# Tuning a nanobody against a MerR family regulator

The starting design is a 116-residue nanobody, and the model cannot place it on its target with any confidence. That target is a MerR family transcriptional regulator from Alphaproteobacteria, possibly just one domain of the protein. All structures and binding effects here are computed rather than measured, so they could be mistaken.

The target sequence: MSRVYSVEELVAAIPGLTLTRLRRLEASEVVRPMITDDAAPAYRAVDRARLQLACHLSEVFDLDEDALGLVMDLVDRMHGLHAELDALLRAVAEQPEPVRRELGRAFIRYRRARGRAPE

The starting nanobody: QVQLQESGGGLVQAGGSLRLSCVASGRSFSHSLVVWFRQAPGKERKFVAAILLVLIRYAESVKGRFTISRDNAKNTVHLQMNSLKPEDTAVYYCHSLDALTGEQYWGKGTQVTVSS

Structure prediction before any mutation:
């Protein structure tokens, strides 16, 4: 069961969140409200967490609004990649030991070839 | 429950180095925004450095001297502090914001003392 939040509750609960910032984050799809029967926006716990992160990033990294949207998109892409990797690893774990070993050795070879630090 | 533990503080002469560590227990740290703050006696807590994934920022007073890094295999964030000055004397706190849940955690702090 998920708790939902109103706009007023979010603005009160999250330092640095304003209505203007919330609307911009909605426009860039960082957060998408649920539509209630009253046409009032409602936000899930995951939305509150994303807004908390966005506001904290803005404060700590001194990001303008455009940069904040970009960083949140990058965080999402990295989370997506982690989810894909986790799914792949679970599929590999279902394979017989010789196959798992062979895949592991191949993976290490590819990482060694591409193992330089990110730019 | 998530707990943060700082280590690596101590007494060092000016110009020396220390390496602080912040270790999370319980939950993975890899997707958390981790921030080092410091608080000198009688002063307000101040930002030092932050890391989220590959994004890193430093306070101007420590740029070029401090380096923040993350070791996801050990669930640890490090703060390498070089060319230490007496002005760096403070209790250093690790703070974590979980990017998925919004949960925030603080360590108890580790004392860094730089003698002239």

Residues are numbered sequentially along each chain, not by an antibody scheme. Each round makes one or more swaps in the template, meaning the best design so far, and is compared with it.

1. Does R57D push the binder's predicted affinity up or down? Down. The swap turns a long, positive side chain in CDR2 into a short, negative one. Neither version settles into a reliable pose, so there are no contacts to explain the drop, and Arg57 stays.

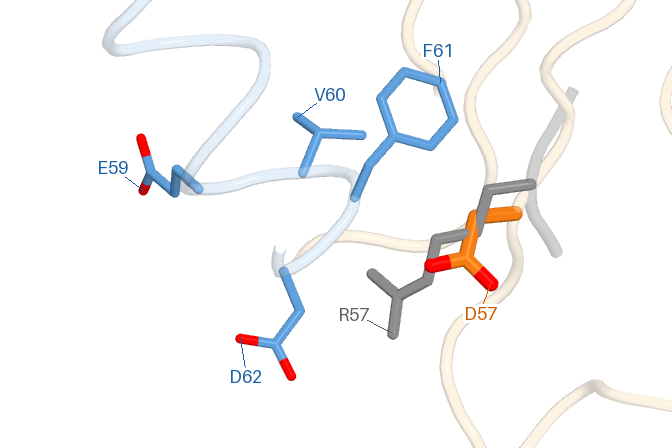
R57D near the target's Glu59, Val60, Phe61 and Asp62, with the old side chain gray, the new one orange and target residues blue. Throughout, dashed lines are the polar contacts of just the one model drawn; only those that persist from model to model count as bonds in the text.

2. Does the L97I variant hold the target more tightly? Seemingly not; its predicted grip loosens. This CDR3 side chain stays greasy but now branches closer to the backbone. With the placement still uncertain, the cause is unclear, and the template keeps Leu97.

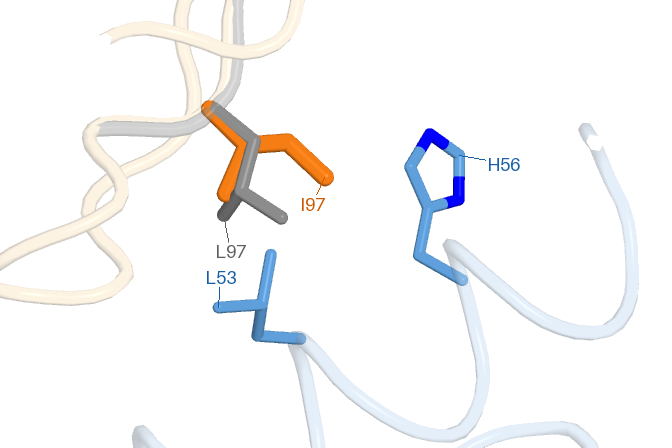
L97I near the target's Leu53 and His56, with the old binder laid onto the new pose.

3. Would L52T with L100G bind more weakly than the template, or more strongly? More weakly, the model predicts. The pair strips hydrophobic surface from CDR2 and CDR3, and no convincing pose emerges. Neither swap can be blamed alone, and both are dropped.

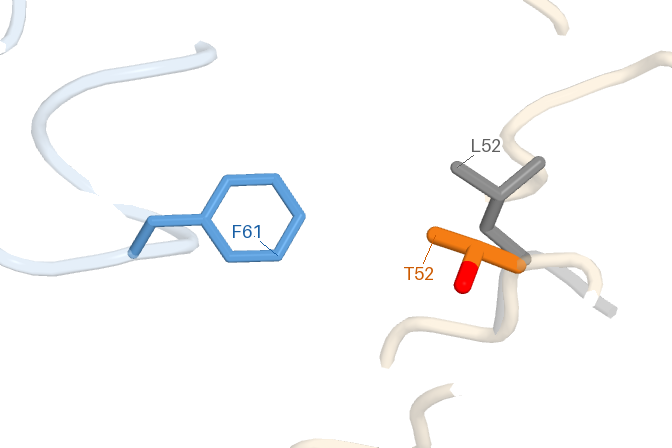
L52T near the target's Phe61, with the old binder laid onto the new pose.

4. What is the binding outcome of L52F? A large predicted improvement. The nanobody now docks confidently, with Phe52 in CDR2 resting against the target's Leu53, Leu57, Phe61 and Val75. These form a hydrophobic patch on the target's helices, which a broad aromatic ring probably fills better than leucine can. This design becomes the template.

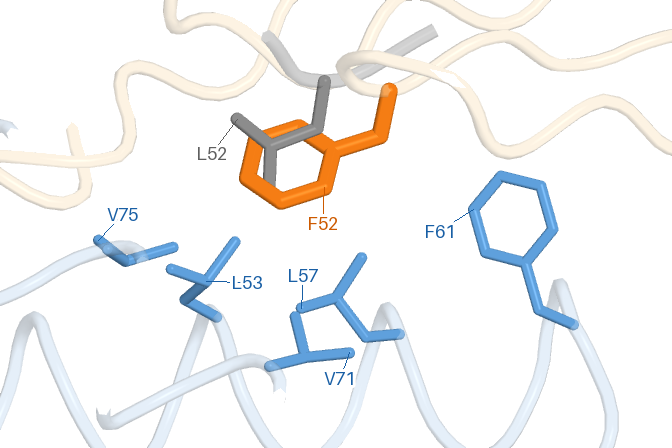
L52F among the target's Leu53, Leu57, Phe61, Val71 and Val75.

5. On this template, does L97I make a better binder or a worse one? A worse one, by prediction. Leu97 lies against the target's Gln52, Leu53 and His56, whereas isoleucine keeps only His56. The binder's His31 also loses the target's His82, and Phe52 loses the target's Leu53. Leucine's shape seems to suit this surface better, and it stays.

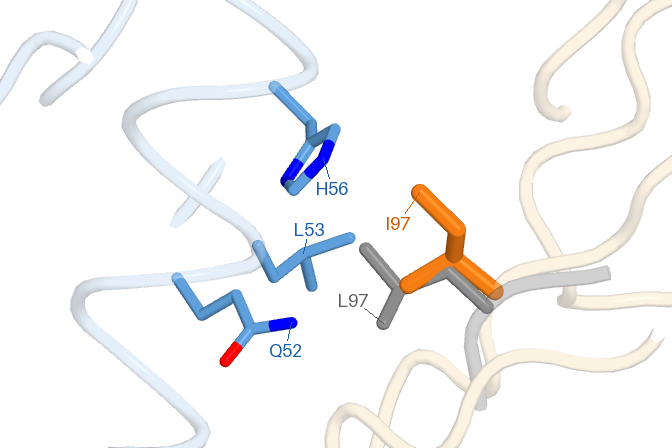
L97I beside the target's Gln52, Leu53 and His56.

6. Is binding gained or reduced with F52L and G102H? Sharply reduced, in the model. The pose becomes uncertain again. Removing the ring from the hydrophobic patch is a likely cause, since the starting design also has leucine there and also lacks a clear pose. Histidine may add crowding where Gly102 in CDR3 grazes the target's Ala49 and Gln52. Neither swap is kept.

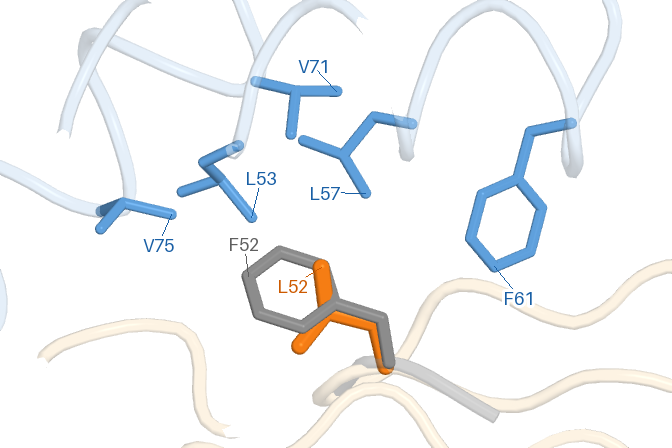
F52L among the target's Leu53, Leu57, Phe61, Val71 and Val75.

7. Does R57H move predicted affinity up or down? Down. Arg57 hydrogen-bonds to the backbone of the target's Val60 and leans on both Val60 and Phe61. Histidine retains only the Phe61 contact, probably because it lacks the reach for the rest. The template is unchanged.

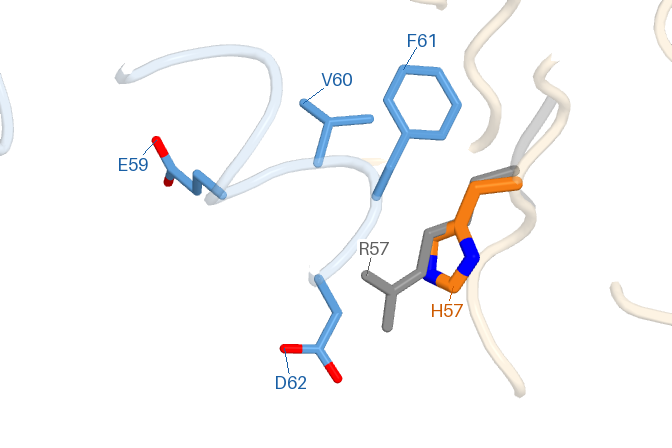
R57H beside the target's Glu59, Val60, Phe61 and Asp62.

8. Does the R57Y variant hold on more tightly? Seemingly not; its predicted grip is far looser. Arginine's contacts with the target's Val60 and Phe61 give way to a complex with no dependable pose. Aspartate, histidine and tyrosine all fall short here, suggesting that the spot favors a long, flexible chain tipped with hydrogen-bond donors. Arg57 remains.

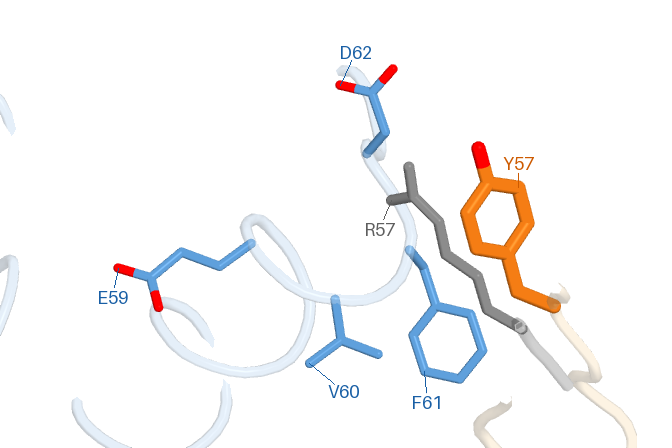
R57Y beside the target's Glu59, Val60, Phe61 and Asp62.

9. Would L100Y bind more weakly or more strongly? More strongly, the model predicts. Leu100 in CDR3 meets only the target's His79, while tyrosine spreads across Val75, Met78, His79 and His82 and hydrogen-bonds to His82. A ring with a polar tip plausibly suits this mix of greasy and polar neighbors. The binder's His31 gives up the target's Met78 and His82, and Phe52 gives up Leu53, but the trade appears worthwhile. Tyr100 joins the template.

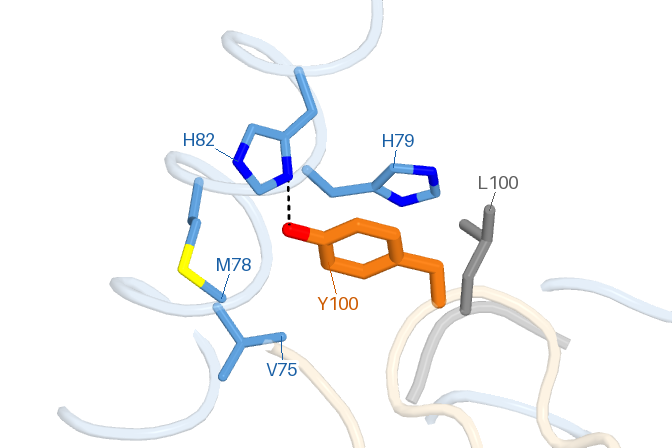
L100Y beside the target's Val75, Met78, His79 and His82.

10. What does S30E do to binding? It brings a predicted reduction. Neither serine nor glutamate at this CDR1 position makes lasting contact with the target, so the contacts offer no explanation. Ser30 stays.

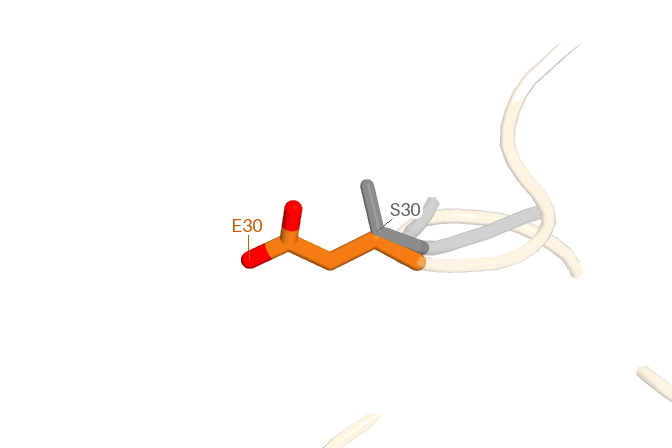
S30E, with no target residue close enough to be drawn.

11. Does T101A make a better binder or a worse one? A much worse one, as computed. Both side chains only brush the target's Ala49, but the neighboring Tyr100 loses the target's Val75. New contacts from the binder's His31, Leu33 and Phe52, to the target's Met78, Leu57 and Leu53 respectively, do not make up the difference. Threonine may help hold CDR3 in shape, and it is retained.

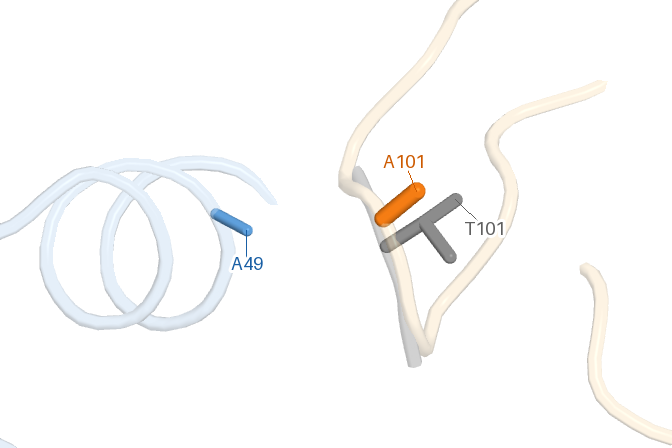
T101A near the target's Ala49.

12. Is binding gained or reduced with I56Q? Neither; the prediction is about the same. Old and new side chains alike skim the target's Phe61, and the binder's Phe52 regains the target's Leu53. This CDR2 position seems peripheral enough to accept a polar residue. With no clear gain, the template keeps Ile56.

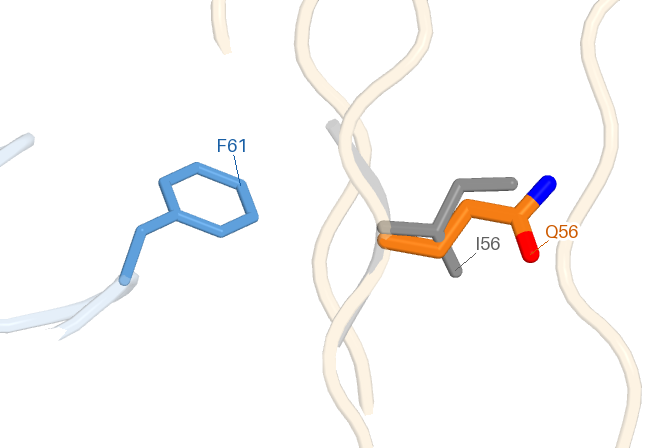
I56Q near the target's Phe61.

13. Do S30E and H31D together push predicted affinity up or down? Down. Glu30 again makes no stable contact. His31 in CDR1 grazes the target's His82, and aspartate grazes both Met78 and His82, while Tyr100 loses its packing against the target's Val75 and His82. Since S30E is unfavorable alone, the share due to H31D is unclear. Both are discarded.

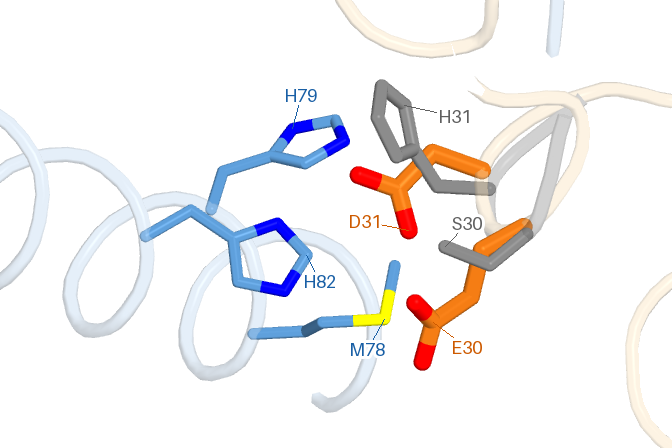
H31D and S30E, with the target's Met78, His79 and His82.

14. Does the A50M variant grip the target more tightly? Seemingly not; its predicted hold is far weaker. Ala50 in CDR2 sits against the target's Phe61, and with methionine the model no longer finds a trustworthy pose. There is probably room for little more than a methyl group, so Ala50 stays.

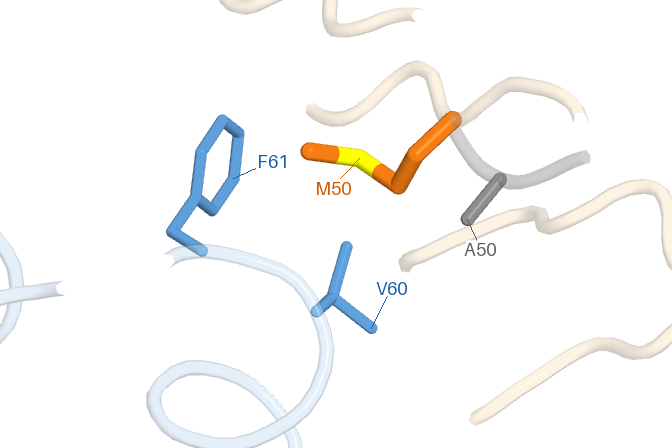
A50M beside the target's Val60 and Phe61.

15. Would I51F with T101V bind more weakly or more strongly? Far more weakly, the model predicts. Position 51 in CDR2 still only skims the target's Phe61, and position 101 its Ala49. The binder's Leu33 and Phe52 pick up the target's Leu57 and Leu53, and Gln104 hydrogen-bonds to the target's His56, but Tyr100 again loses Val75. The echo of round 11 hints that threonine's hydroxyl matters, though the bulkier Phe51 could also be responsible. Neither swap carries forward.

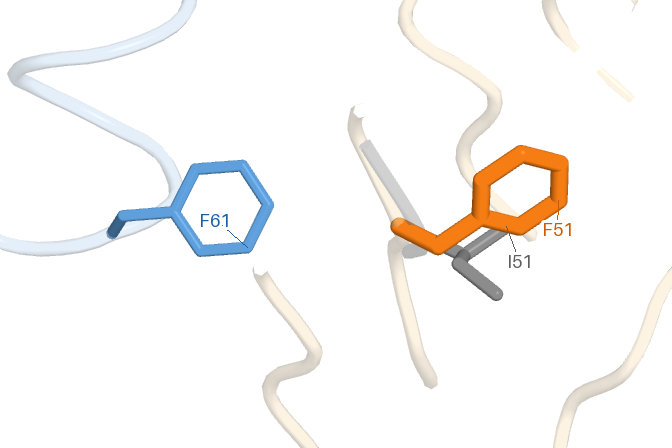
I51F near the target's Phe61.

16. What is the binding outcome of L33I with G102A? A predicted improvement. In CDR1, Ile33 keeps leucine's contacts with the target's His56 and Phe61 and adds Leu57. In CDR3, alanine's methyl group settles against the target's Ala49 and Gln52, which glycine hardly reached. The binder's Val35 and Arg57 also gain packing against the target's Val60, and Arg57 adds a hydrogen bond to the backbone of Glu59. The fit looks snugger, although the credit cannot be divided between the swaps. Both enter the template.

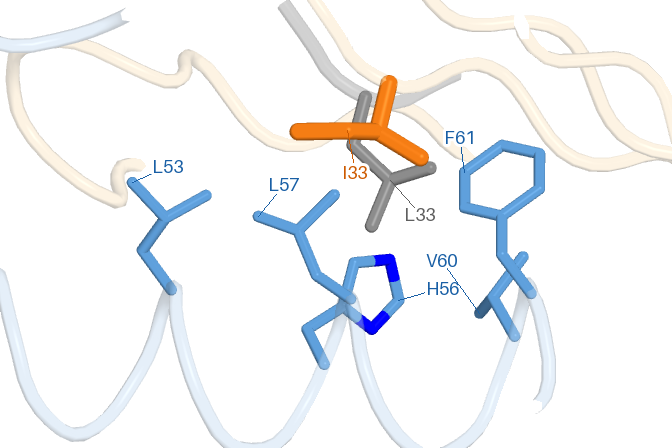
L33I beside the target's Leu53, His56, Leu57, Val60 and Phe61.

17. Do A50L and A102F make a better binder or a worse one? A far worse one, by prediction. Ala50 lies against the target's Phe61 and Ala102 against its Ala49 and Gln52, and enlarging both leaves no reliable pose. Crowding is a plausible cause, in keeping with A50M and the pair containing G102H, but either swap or both could be at fault. The alanines stay.

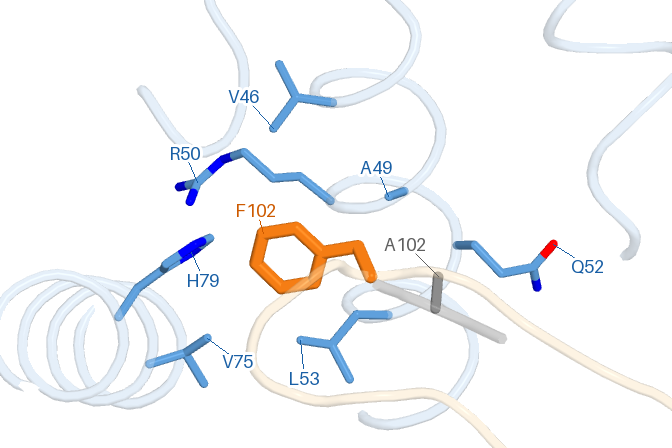
A102F among the target's Val46, Ala49, Arg50, Gln52, Leu53, Val75 and His79.

The best design overall is the one from round 16, carrying L33I, L52F, L100Y and G102A. It has a confidently modelled interface and is predicted to bind far better than the start.

Its sequence: QVQLQESGGGLVQAGGSLRLSCVASGRSFSHSIVVWFRQAPGKERKFVAAIFLVLIRYAESVKGRFTISRDNAKNTVHLQMNSLKPEDTAVYYCHSLDAYTAEQYWGKGTQVTVSS

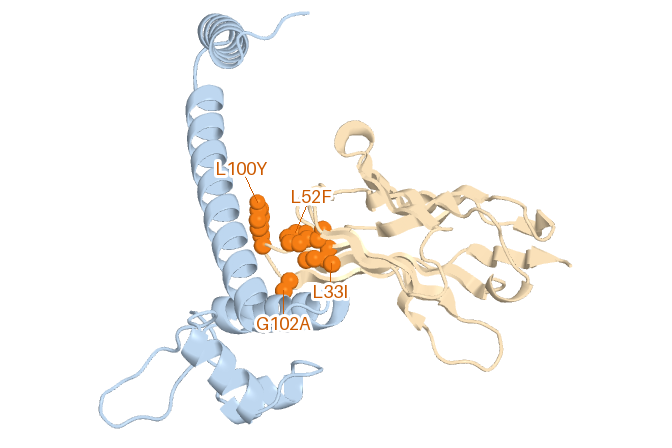
The final complex, with the target pale blue, the binder pale orange and the side chains that differ from the start as orange spheres.

So what does this target want? The predictions favor two aromatic anchors on its largely helical surface. The binder's Phe52 covers the target's hydrophobic Leu57, Phe61 and Val75, while Tyr100 spans the target's Val75, Met78, His79 and His82 and offers His82 a hydrogen bond. At binder position 57, they favor arginine, which reaches the backbone of the target's Glu59 and Val60.

Around those anchors, the model prefers closely fitted aliphatic side chains: leucine at 97 against the target's His56, alanine at 50 against Phe61 and, as a pair, isoleucine at 33 and alanine at 102. The binder's Val35, Leu53, Leu55 and Ala99 complete the packing, and position 56 tolerates glutamine.

The predictions argue against losing the ring at 52, replacing Arg57 with an acid or a ring, and adding bulk at 50 or, less certainly, at 102. They also favor keeping Thr101 and avoiding glutamate at 30, even though those positions make little or no contact with the target.